# Antibody substitutions against a MATH domain protein

The target is a MATH domain-containing protein from Pooideae: MTTSALLSALRGAGRRQITASTVAARQATGPHVLRVDGFTRVREKAANGTAVLSSPFGVGGHDWRIMCYPNGDTEKAEGHLSLFLMHENHAKTGDATAKFKISVLDQACKPYWCRSQEEHRFVNQGWGWDKFIKLEDLDREKHLKDDCLSVLCDVTIDLGLRTDDYTAEVAAAEQLKLASPPFDLHGFALSEAIWNKQAADVMN

The starting antibody Fv, with its heavy chain (HC) and light chain (LC) each numbered sequentially, is: VH: EVQLVQSGAEVKKPGSSVKVSCKASGYTFTIYAMHWVRQAPGQSLEWIGYIYPKSGSTDYNQKFKNRATLTVDNPTNTAYMELSSLRSEDTAFYYCVNYRGKSRYWGQGTLVTVSS VL: DIQLTQSPSTLSASVGDRVTITCRASESRIGGWEPTYTWFQQKPGKAPKLLMYAADDLQSGVPSRFSGSGSGTEFTLTISSLQPDDFATYYCQQSVANISSFGQGTKVEVK

The two are predicted to dock like this:
């Protein structure tokens, strides 16, 4: 039974002014895909120790990137694809603690090689695997459709215990917003806007 | 174990060309880019360009694009840098450089002197 | 082409001084590539020698008085206590997709 369903039942039984609070452990999960088109040509330009980066993506109020070394990040990793999750905004947002999974996808967009990290504290650096997969294994079985490497990263951040309040005024306030919210709420509102949307969804 | 051995010093007249060789050993020549760098006496290092031996793919510093030609002979593990229309300011040490991970492997250098 | 600017161009210092050399790039990233930055040391009459990778806290074979830091478009090389062997010219290098650029150099000389 959802909190909204509970409130509807109680209000239908004559308790029209009743309110609720829900305390729950919350997590933020954000998938991102790095696609490297023309992987053979990229490998020619990506000497050992050279990285290709994804665009930044936001999870849990932090910015992240997938860091890909097509020919390994060090001499010890030569002959391997190296893959890391990089924390971008350490100086602005401080340390981030996350668990994550990095997967290489096959032609059907299914993971065929995965590695997972339990919770790791990112202190102004990336974390991952210098020997994620051997390049010969990546090429074998023709896992790369049209010379394209696809890498999926799932990042999960524990938001801790959250208290969600349910009142009639919350739903009304959301419906009175006739124009798009100002973009200048992005920094403060990234977590709050996501939170308010989730609370509105639960009430419905 | 990586070794790059360059051809000997050259003295050239203005307007001529020079071709410097770089013989590589100790690694698989065809799958690593070979870079060329020069340094005129008392001056900064200048990157000339690279060649990827397996495909023959090249790219050049814009300064040298119309005068430099990088080639390889894969069977002999040898890279070449040719610089045409030589001027006195082309007097420099010319180096081949192999990039491997965080390591840089330099040839011993070839002095090219351009004087009348 | 990427332009690297080092500062200062010349630096006069005494043994024991803390020395800081700065390298600035015109752009932090080029397409989807992460640039690699390195520092070279060159003494008169000698070829350049790889000193360290920029912003790498691990300095195998490099004296502990050398350290690198920075991110984005600005990187620094710091010598915490200058020694007689450290009077040399220092170059930064950027490498991106096999494209390389060098700074103009910083000469560290005796005061």
């Amino acid at each position: 039974m959802t909190t909204s369903a509970l409130l509807s039942a109680l209000r239908g039984a004559g308790r029209r002014q009743i309110t609720a609070s829900t305390v729950a452990a919350r997590q933020a999960t954000g998938p991102h895909v790095l696609r490297v088109d023309g992987f053979t040509r990229v490998r020619e330009k990506a000497a050992n120790g050279t990285a290709v980066l994804s665009s930044p993506f936001g999870v849990g109020g932090h910015d992240w990137r997938i860091m890909c070394y097509p020919n390994g990040d060090t001499e010890k990793a030569e002959g391997h694809l190296s893959l890391f999750l990089m924390h971008e905004n350490h100086a602005k947002t401080g340390d981030a603690t996350a668990k994550f999974k990095i997967s290489v996808l096959d032609q059907a967009c299914k993971p065929y090689w995965c590695r997972s990290q339990e919770e790791h504290r990112f202190v102004n650096q990336g974390w991952g695997w210098d020997k994620f997969i051997k390049l010969e294994d990546l090429d074998r079985e023709k896992h790369l459709k049209d010379d394209c490497l696809s890498v999926l990263c799932d990042v999960t951040i524990d938001l801790g215990l959250r208290t969600d309040d349910y009142t009639a005024e919350v739903a009304a306030a959301e419906q009175l917003k006739l124009a798009s919210p100002p973009f200048d709420l992005h920094g403060f509102a990234l977590s709050e806007a996501i939170w308010n949307k989730q609370a509105a969804d639960v009430m419905n | 174990e990586v070794q790059l051995v360059q051809s000997g010093a050259e003295v050239k007249k203005p307007g001529s060309s020079v071709k410097v060789s770089c013989k590589a050993s100790g690694y698989t020549f065809t799958i690593y880019a070979m870079h060329w760098v020069r340094q005129a006496p008392g001056q900064s290092l200048e990157w000339i360009g690279y060649i990827y031996p397996k495909s023959g793919s090249t790219d050049y510093n814009q300064k040298f694009k119309n005068r430099a030609t990088l080639t390889v002979d894969n069977p002999t593990n040898t890279a070449y840098m040719e610089l045409s229309s030589l001027r006195s300011e082309d007097t420099a040490f010319y180096y081949c450089v192999n990039y491997r991970g965080k390591s840089r492997y330099w040839g011993q250098g070839t002095l090219v002197t351009v004087s009348s | 082409d990427i332009q690297l600017t080092q500062s200062p161009s010349t630096l006069s210092a005494s043994v024991g001084d803390r020395v800081t050399i700065t390298c600035r790039a015109s752009e932090s990233r080029i397409g989807g590539w992460e640039p690699t930055y390195t520092w070279f040391q060159q003494k008169p009459g000698k070829a350049p020698k790889l000193l360290m990778y920029a912003a790498d806290d691990l300095q195998s074979g490099v004296p502990s008085r050398f350290s690198g830091s920075g991110s984005g478009t600005e990187f620094t090389l710091t010598i915490s206590s200058l020694q007689p062997d450290d009077f040399a010219t220092y170059y930064c290098q950027q490498s991106v997709a096999n494209i390389s650029s060098f700074g103009q150099g910083t000469k560290v000389e005796v005061k």

All structures and binding effects here are model predictions, and experiments might show something different.

1. What happens when HC Y52L in CDR-H2 is combined with HC R100S in CDR-H3? The pair is predicted to impair binding severely. HC Tyr52 originally rests against target Glu44, and HC Arg100 forms a salt bridge with target Glu78. Leucine lacks the aromatic ring and serine the charge, but the variant cannot be placed reliably, so neither loss can be singled out. The starting design stays.

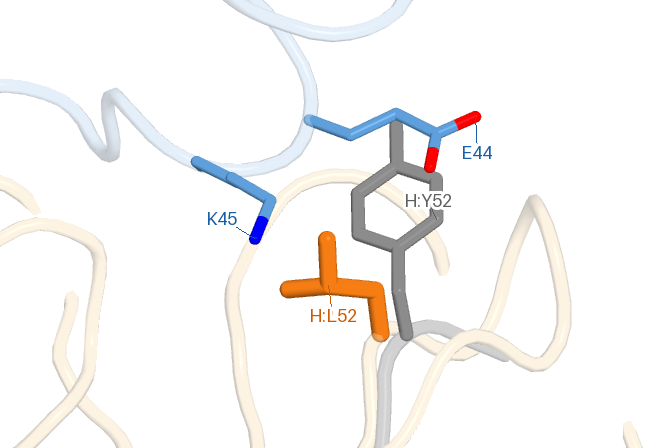
HC Y52L, overlaid on the earlier pose near target Glu44 and Lys45, with the old side chain gray, the new one orange and target residues blue. Dashes in these pictures mark polar contacts in a single prediction; the discussion ignores those that don't recur across predictions.

2. How do LC E34Q in CDR-L1 and LC N98D in CDR-L3 fare together? They are expected to reduce affinity sharply, and no trustworthy pose emerges. Beforehand, LC Glu34 lies against target Ala51 and Leu53, with a backbone hydrogen bond to Ala51, while LC Asn98 touches target Lys45 and bonds to the Glu44 backbone. Both substitutions roughly preserve shape but alter charge and hydrogen bonding. Either could be responsible, and neither is kept.

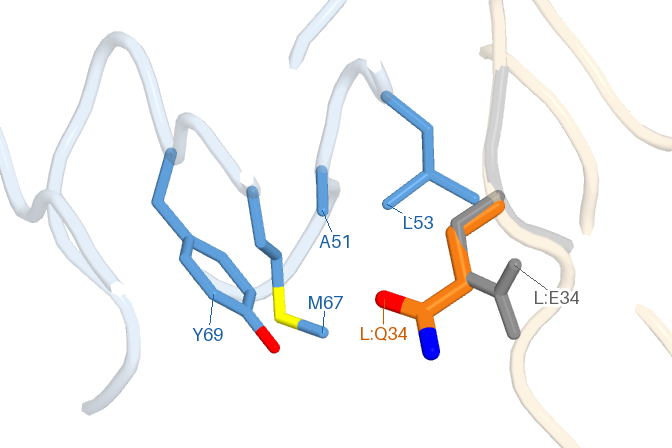
LC E34Q with target Ala51, Leu53, Met67 and Tyr69.

3. What does LC G32Y do in CDR-L1? Predicted binding is essentially unchanged. Tyrosine retains the glycine's backbone hydrogen bond with target Leu53, lies along the loop from Leu53 to Ser55, and hydrogen-bonds to Ser55. Meanwhile, LC Ala97 loses contact with target Lys45, which may offset the gains. There is room for a ring here but no clear benefit, so glycine stays.

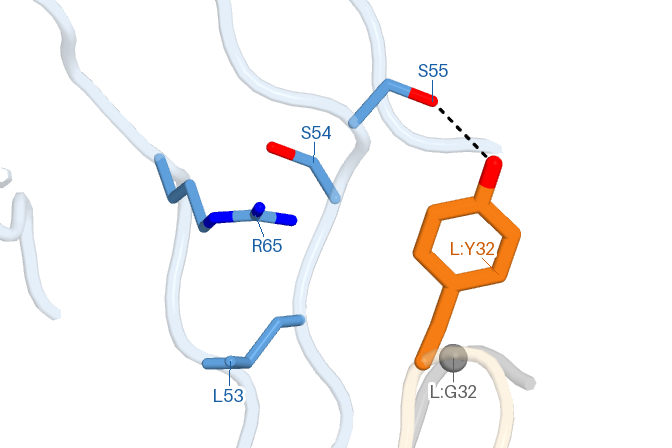
LC G32Y beside target Leu53, Ser54, Ser55 and Arg65.

4. What follows from pairing LC W33H with LC N98Y? A large drop in affinity is expected, with no dependable pose. In CDR-L1, LC Trp33 normally nestles among target Val42, Lys45, Ala46, Thr50 and Val52, a largely nonpolar patch that a smaller, more polar histidine would probably cover poorly. Tyrosine might also disturb the bond from LC Asn98 to the target Glu44 backbone. This round cannot separate the effects, and both substitutions are dropped.

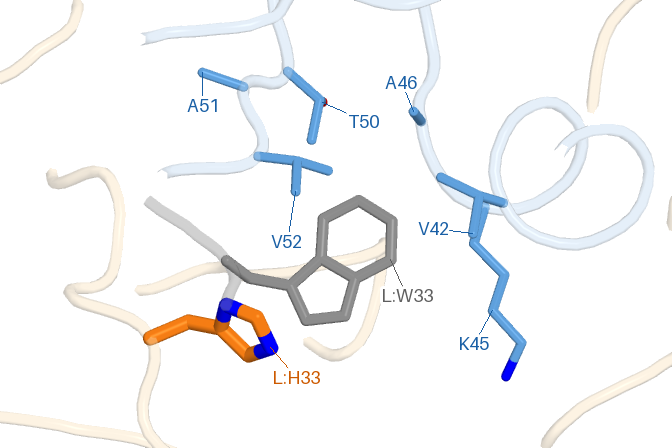
LC W33H, overlaid on the earlier pose, among target Val42, Lys45, Ala46, Thr50 and Val52.

5. How does CDR-H2 respond to HC Y52N with HC S57Y? The pair is predicted to improve binding greatly. HC Asn52 trades the old ring's contact with target Glu44 for hydrogen bonds to the Glu44 and Ala46 backbones. HC Tyr57 lies against target Glu44 and Lys45, where serine only grazed Glu44.

The pose also shifts: HC Thr28 and Ile31 reach target Glu75, and Ile31 makes a backbone bond with target Asn48, while HC Tyr32 releases target Glu78 and HC Ser55 loses its bond to target Glu44. An amide and a ring plausibly complement the end of the target helix, though the credit is shared. This becomes the best design so far.

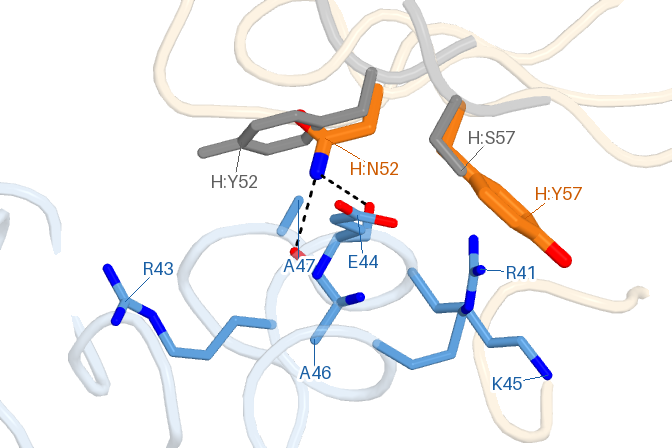
HC Y52N and S57Y near target Glu44, Lys45 and Ala46, with the old binder overlaid on the new pose.

6. What comes of adding HC K54R in CDR-H2 and LC E34S? Together they are expected to reduce affinity. HC Arg54 maintains the lysine's salt bridge with target Glu78 and adds a hydrogen bond to target Asn71. LC Ser34 still holds target Ala51 and Leu53 but falls short of Met67, which glutamate reaches in this pose. That lost contact may matter, although the arginine could also be at fault. Neither is retained.

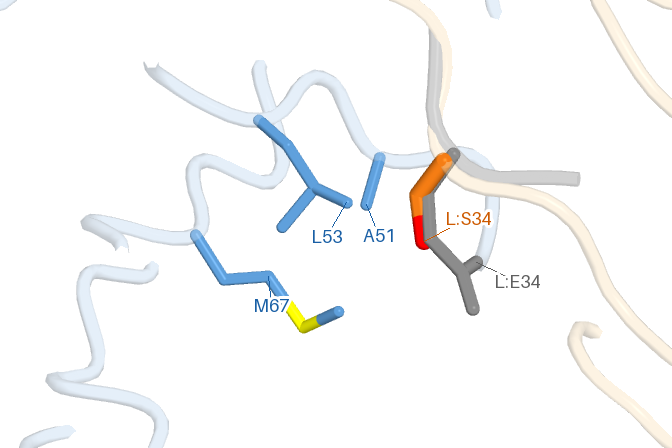
LC E34S with target Ala51, Leu53 and Met67.

7. What is the effect of reversing a CDR-L1 charge with LC R29E? Affinity is expected to stay about level. LC Arg29 touches target Leu53 and pairs with Glu88, but sits near the like-charged Arg65. Glutamate gives up those contacts for a salt bridge with target Arg65. The trade appears even, and arginine remains.

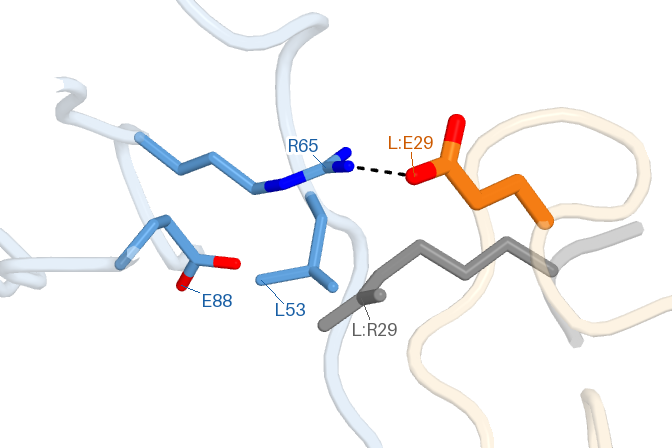
LC R29E near target Leu53, Arg65 and Glu88.

8. How do HC I31N and HC Y32F play out in CDR-H1? They are predicted to impair binding substantially. HC Asn31 hydrogen-bonds to target Glu78 but loses the isoleucine's contact with Glu75 and backbone bond with Asn48. HC Phe32 still touches target Asn48, yet has no hydroxyl to bond to the Glu75 backbone. The bond from HC Thr28 to target Glu75 and the salt bridge from HC Lys54 to target Glu78 also disappear. New contacts elsewhere apparently fail to compensate, and the pair is discarded.

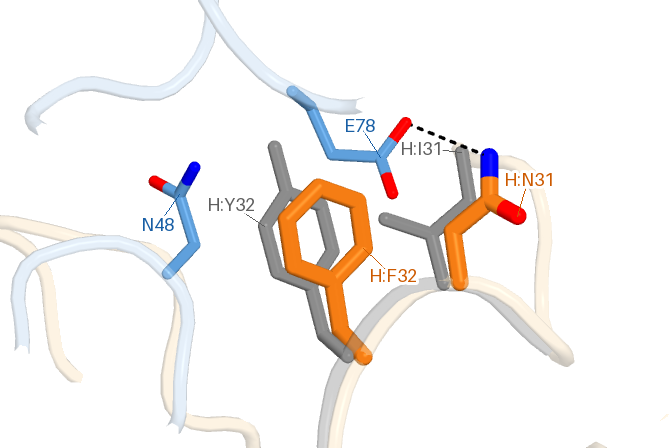
HC I31N and Y32F near target Asn48 and Glu78, with the old binder overlaid on the new pose.

9. What does LC E34H do on its own? It is expected to reduce affinity steeply. Histidine preserves the backbone bond with target Ala51 and the contacts with Ala51, Leu53 and Met67, so these do not explain the result. Glutamate's charge or flexibility may matter, and it stays.

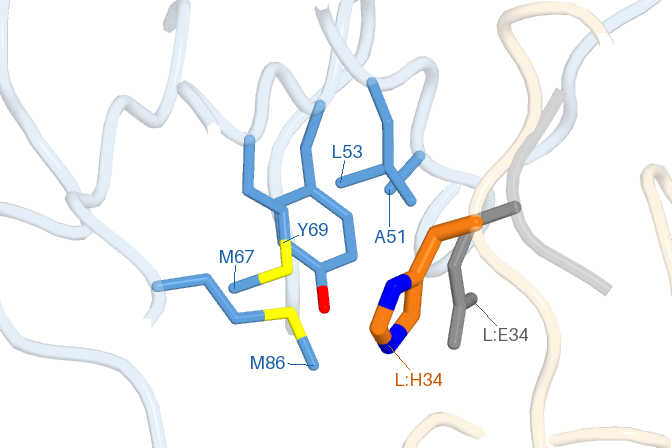
LC E34H among target Ala51, Leu53, Met67, Tyr69 and Met86.

10. Where does LC N98E lead? It is predicted to improve binding. In the current pose, LC Asn98 hydrogen-bonds to target Thr50 and the Lys45 backbone. Glutamate keeps Thr50 and switches to the Ala47 backbone, perhaps because its longer side chain suits that loop. HC Asn52 loses its bond to target Ala46 and LC Trp33 its contact with target Lys45, while LC Arg29 no longer sits close to target Arg65. The substitution joins the best design so far.

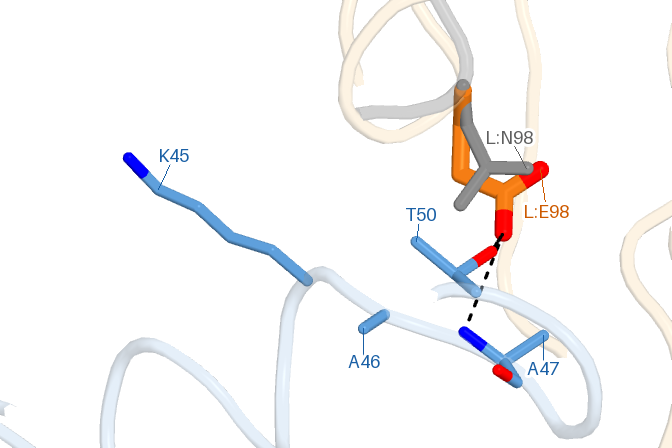
LC N98E beside target Lys45, Ala46, Ala47 and Thr50.

11. And what about LC E98F at the same position? Binding is predicted to be heavily impaired. Phenylalanine leans on target Lys45 but cannot form glutamate's hydrogen bonds to Ala47 and Thr50. HC Tyr57 also loses target Glu44, and LC Glu34 loses target Met67. The site seems to favor a polar partner over a ring, so glutamate is retained.

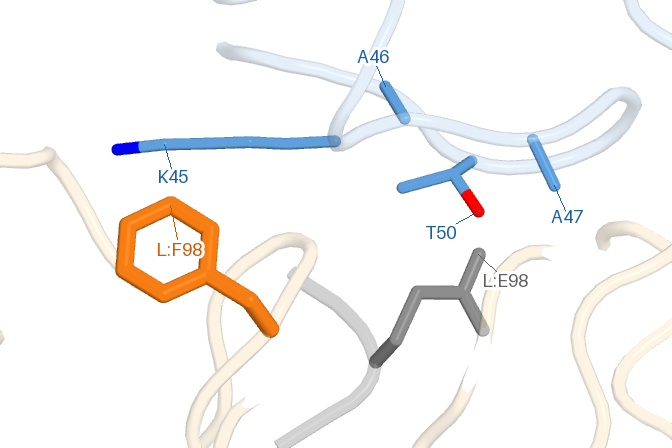
LC E98F beside target Lys45, Ala46, Ala47 and Thr50.

12. How does the design respond to HC Y32S? A major reduction in affinity is expected. HC Tyr32 rests on target Asn48 and bonds to the Glu75 backbone, whereas serine merely brushes Ala47 and Asn48. The pose shifts, and despite some new contacts, LC Gly32 loses its bond with target Leu53 and LC Trp33 leaves target Ala46 and Thr50. Tyrosine stays, its reach apparently helping to position the whole antibody.

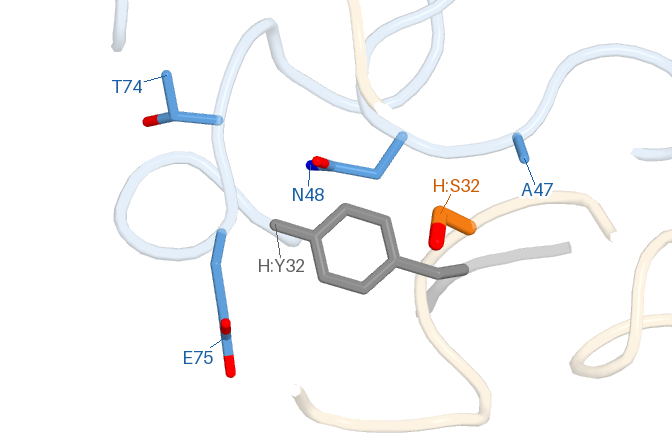
HC Y32S near target Ala47, Asn48, Thr74 and Glu75.

13. What does LC A97G change in CDR-L3? It is expected to enhance affinity. Alanine and glycine both make only glancing contact with target Thr50, but LC Trp33 regains its contact with target Lys45. Removing the methyl group may let the neighboring loops settle, an indirect explanation that remains tentative. Glycine is carried forward.

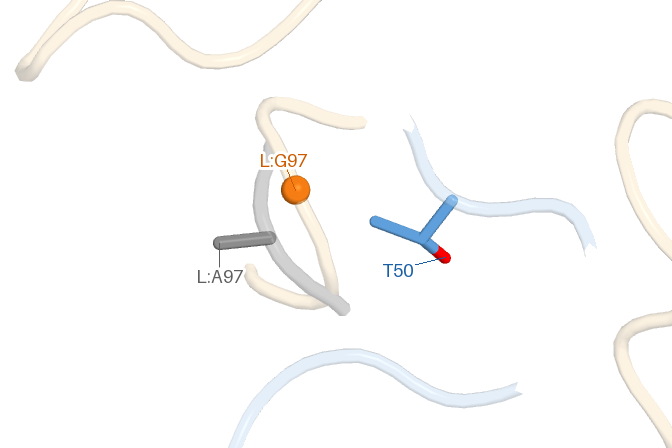
LC A97G near target Thr50.

14. What results from HC Y57D in CDR-H2? It is predicted to impair binding drastically. Aspartate still touches target Glu44 and Lys45 and forms salt bridges with Arg41 and Lys45, while HC Asp59 also pairs with target Lys45. Exposed charge pairs may be worth less than the tyrosine's broad surface, particularly beside the acidic Glu44. Tyrosine is kept.

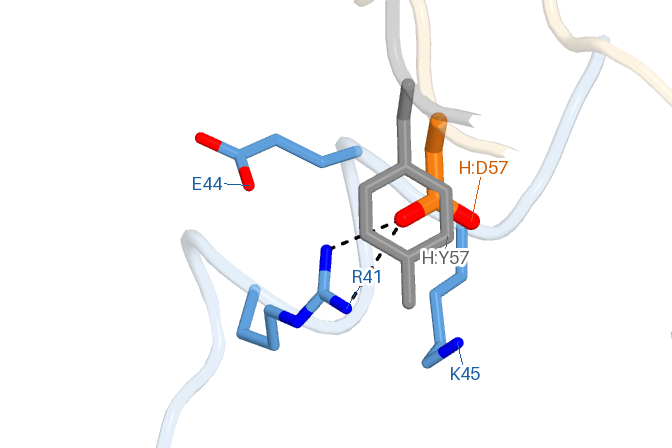
HC Y57D near target Arg41, Glu44 and Lys45.

The best design overall comes from round 13 and carries HC Y52N, HC S57Y, LC A97G and LC N98E. Its interface is confidently modelled, and it is predicted to bind far better than the start: VH: EVQLVQSGAEVKKPGSSVKVSCKASGYTFTIYAMHWVRQAPGQSLEWIGYINPKSGYTDYNQKFKNRATLTVDNPTNTAYMELSSLRSEDTAFYYCVNYRGKSRYWGQGTLVTVSS VL: DIQLTQSPSTLSASVGDRVTITCRASESRIGGWEPTYTWFQQKPGKAPKLLMYAADDLQSGVPSRFSGSGSGTEFTLTISSLQPDDFATYYCQQSVGEISSFGQGTKVEVK

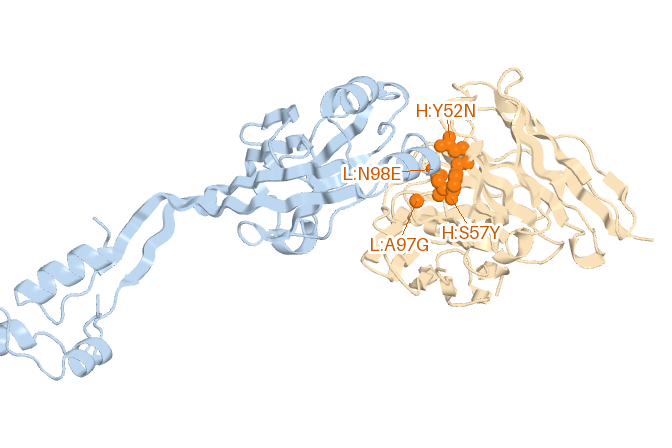
The final complex, with the target pale blue, the binder pale orange and side chains that differ from the start as orange spheres.

What does this target want from a binder? The predictions favor a grip on its helix and loop from Val42 to Leu53. HC Asn52 offers an amide to the backbone, HC Tyr57 covers target Glu44 and Lys45, and LC Glu98 hydrogen-bonds to target Ala47 and Thr50, with a small LC Gly97 beside it. LC Trp33 fills the nonpolar patch, although it is never varied alone, and LC position 34 does best as glutamate. HC Ile31 and Tyr32 span target Asn48 and Glu75, while the positive HC Arg100 and Lys54 meet target Glu75 and Glu78.

LC positions 29 and 32 tolerate the changes tried. The predictions argue against serine at HC 32, aspartate at HC 57, histidine at LC 34 and phenylalanine at LC 98, and against assuming that extra salt bridges or contacts bring higher affinity.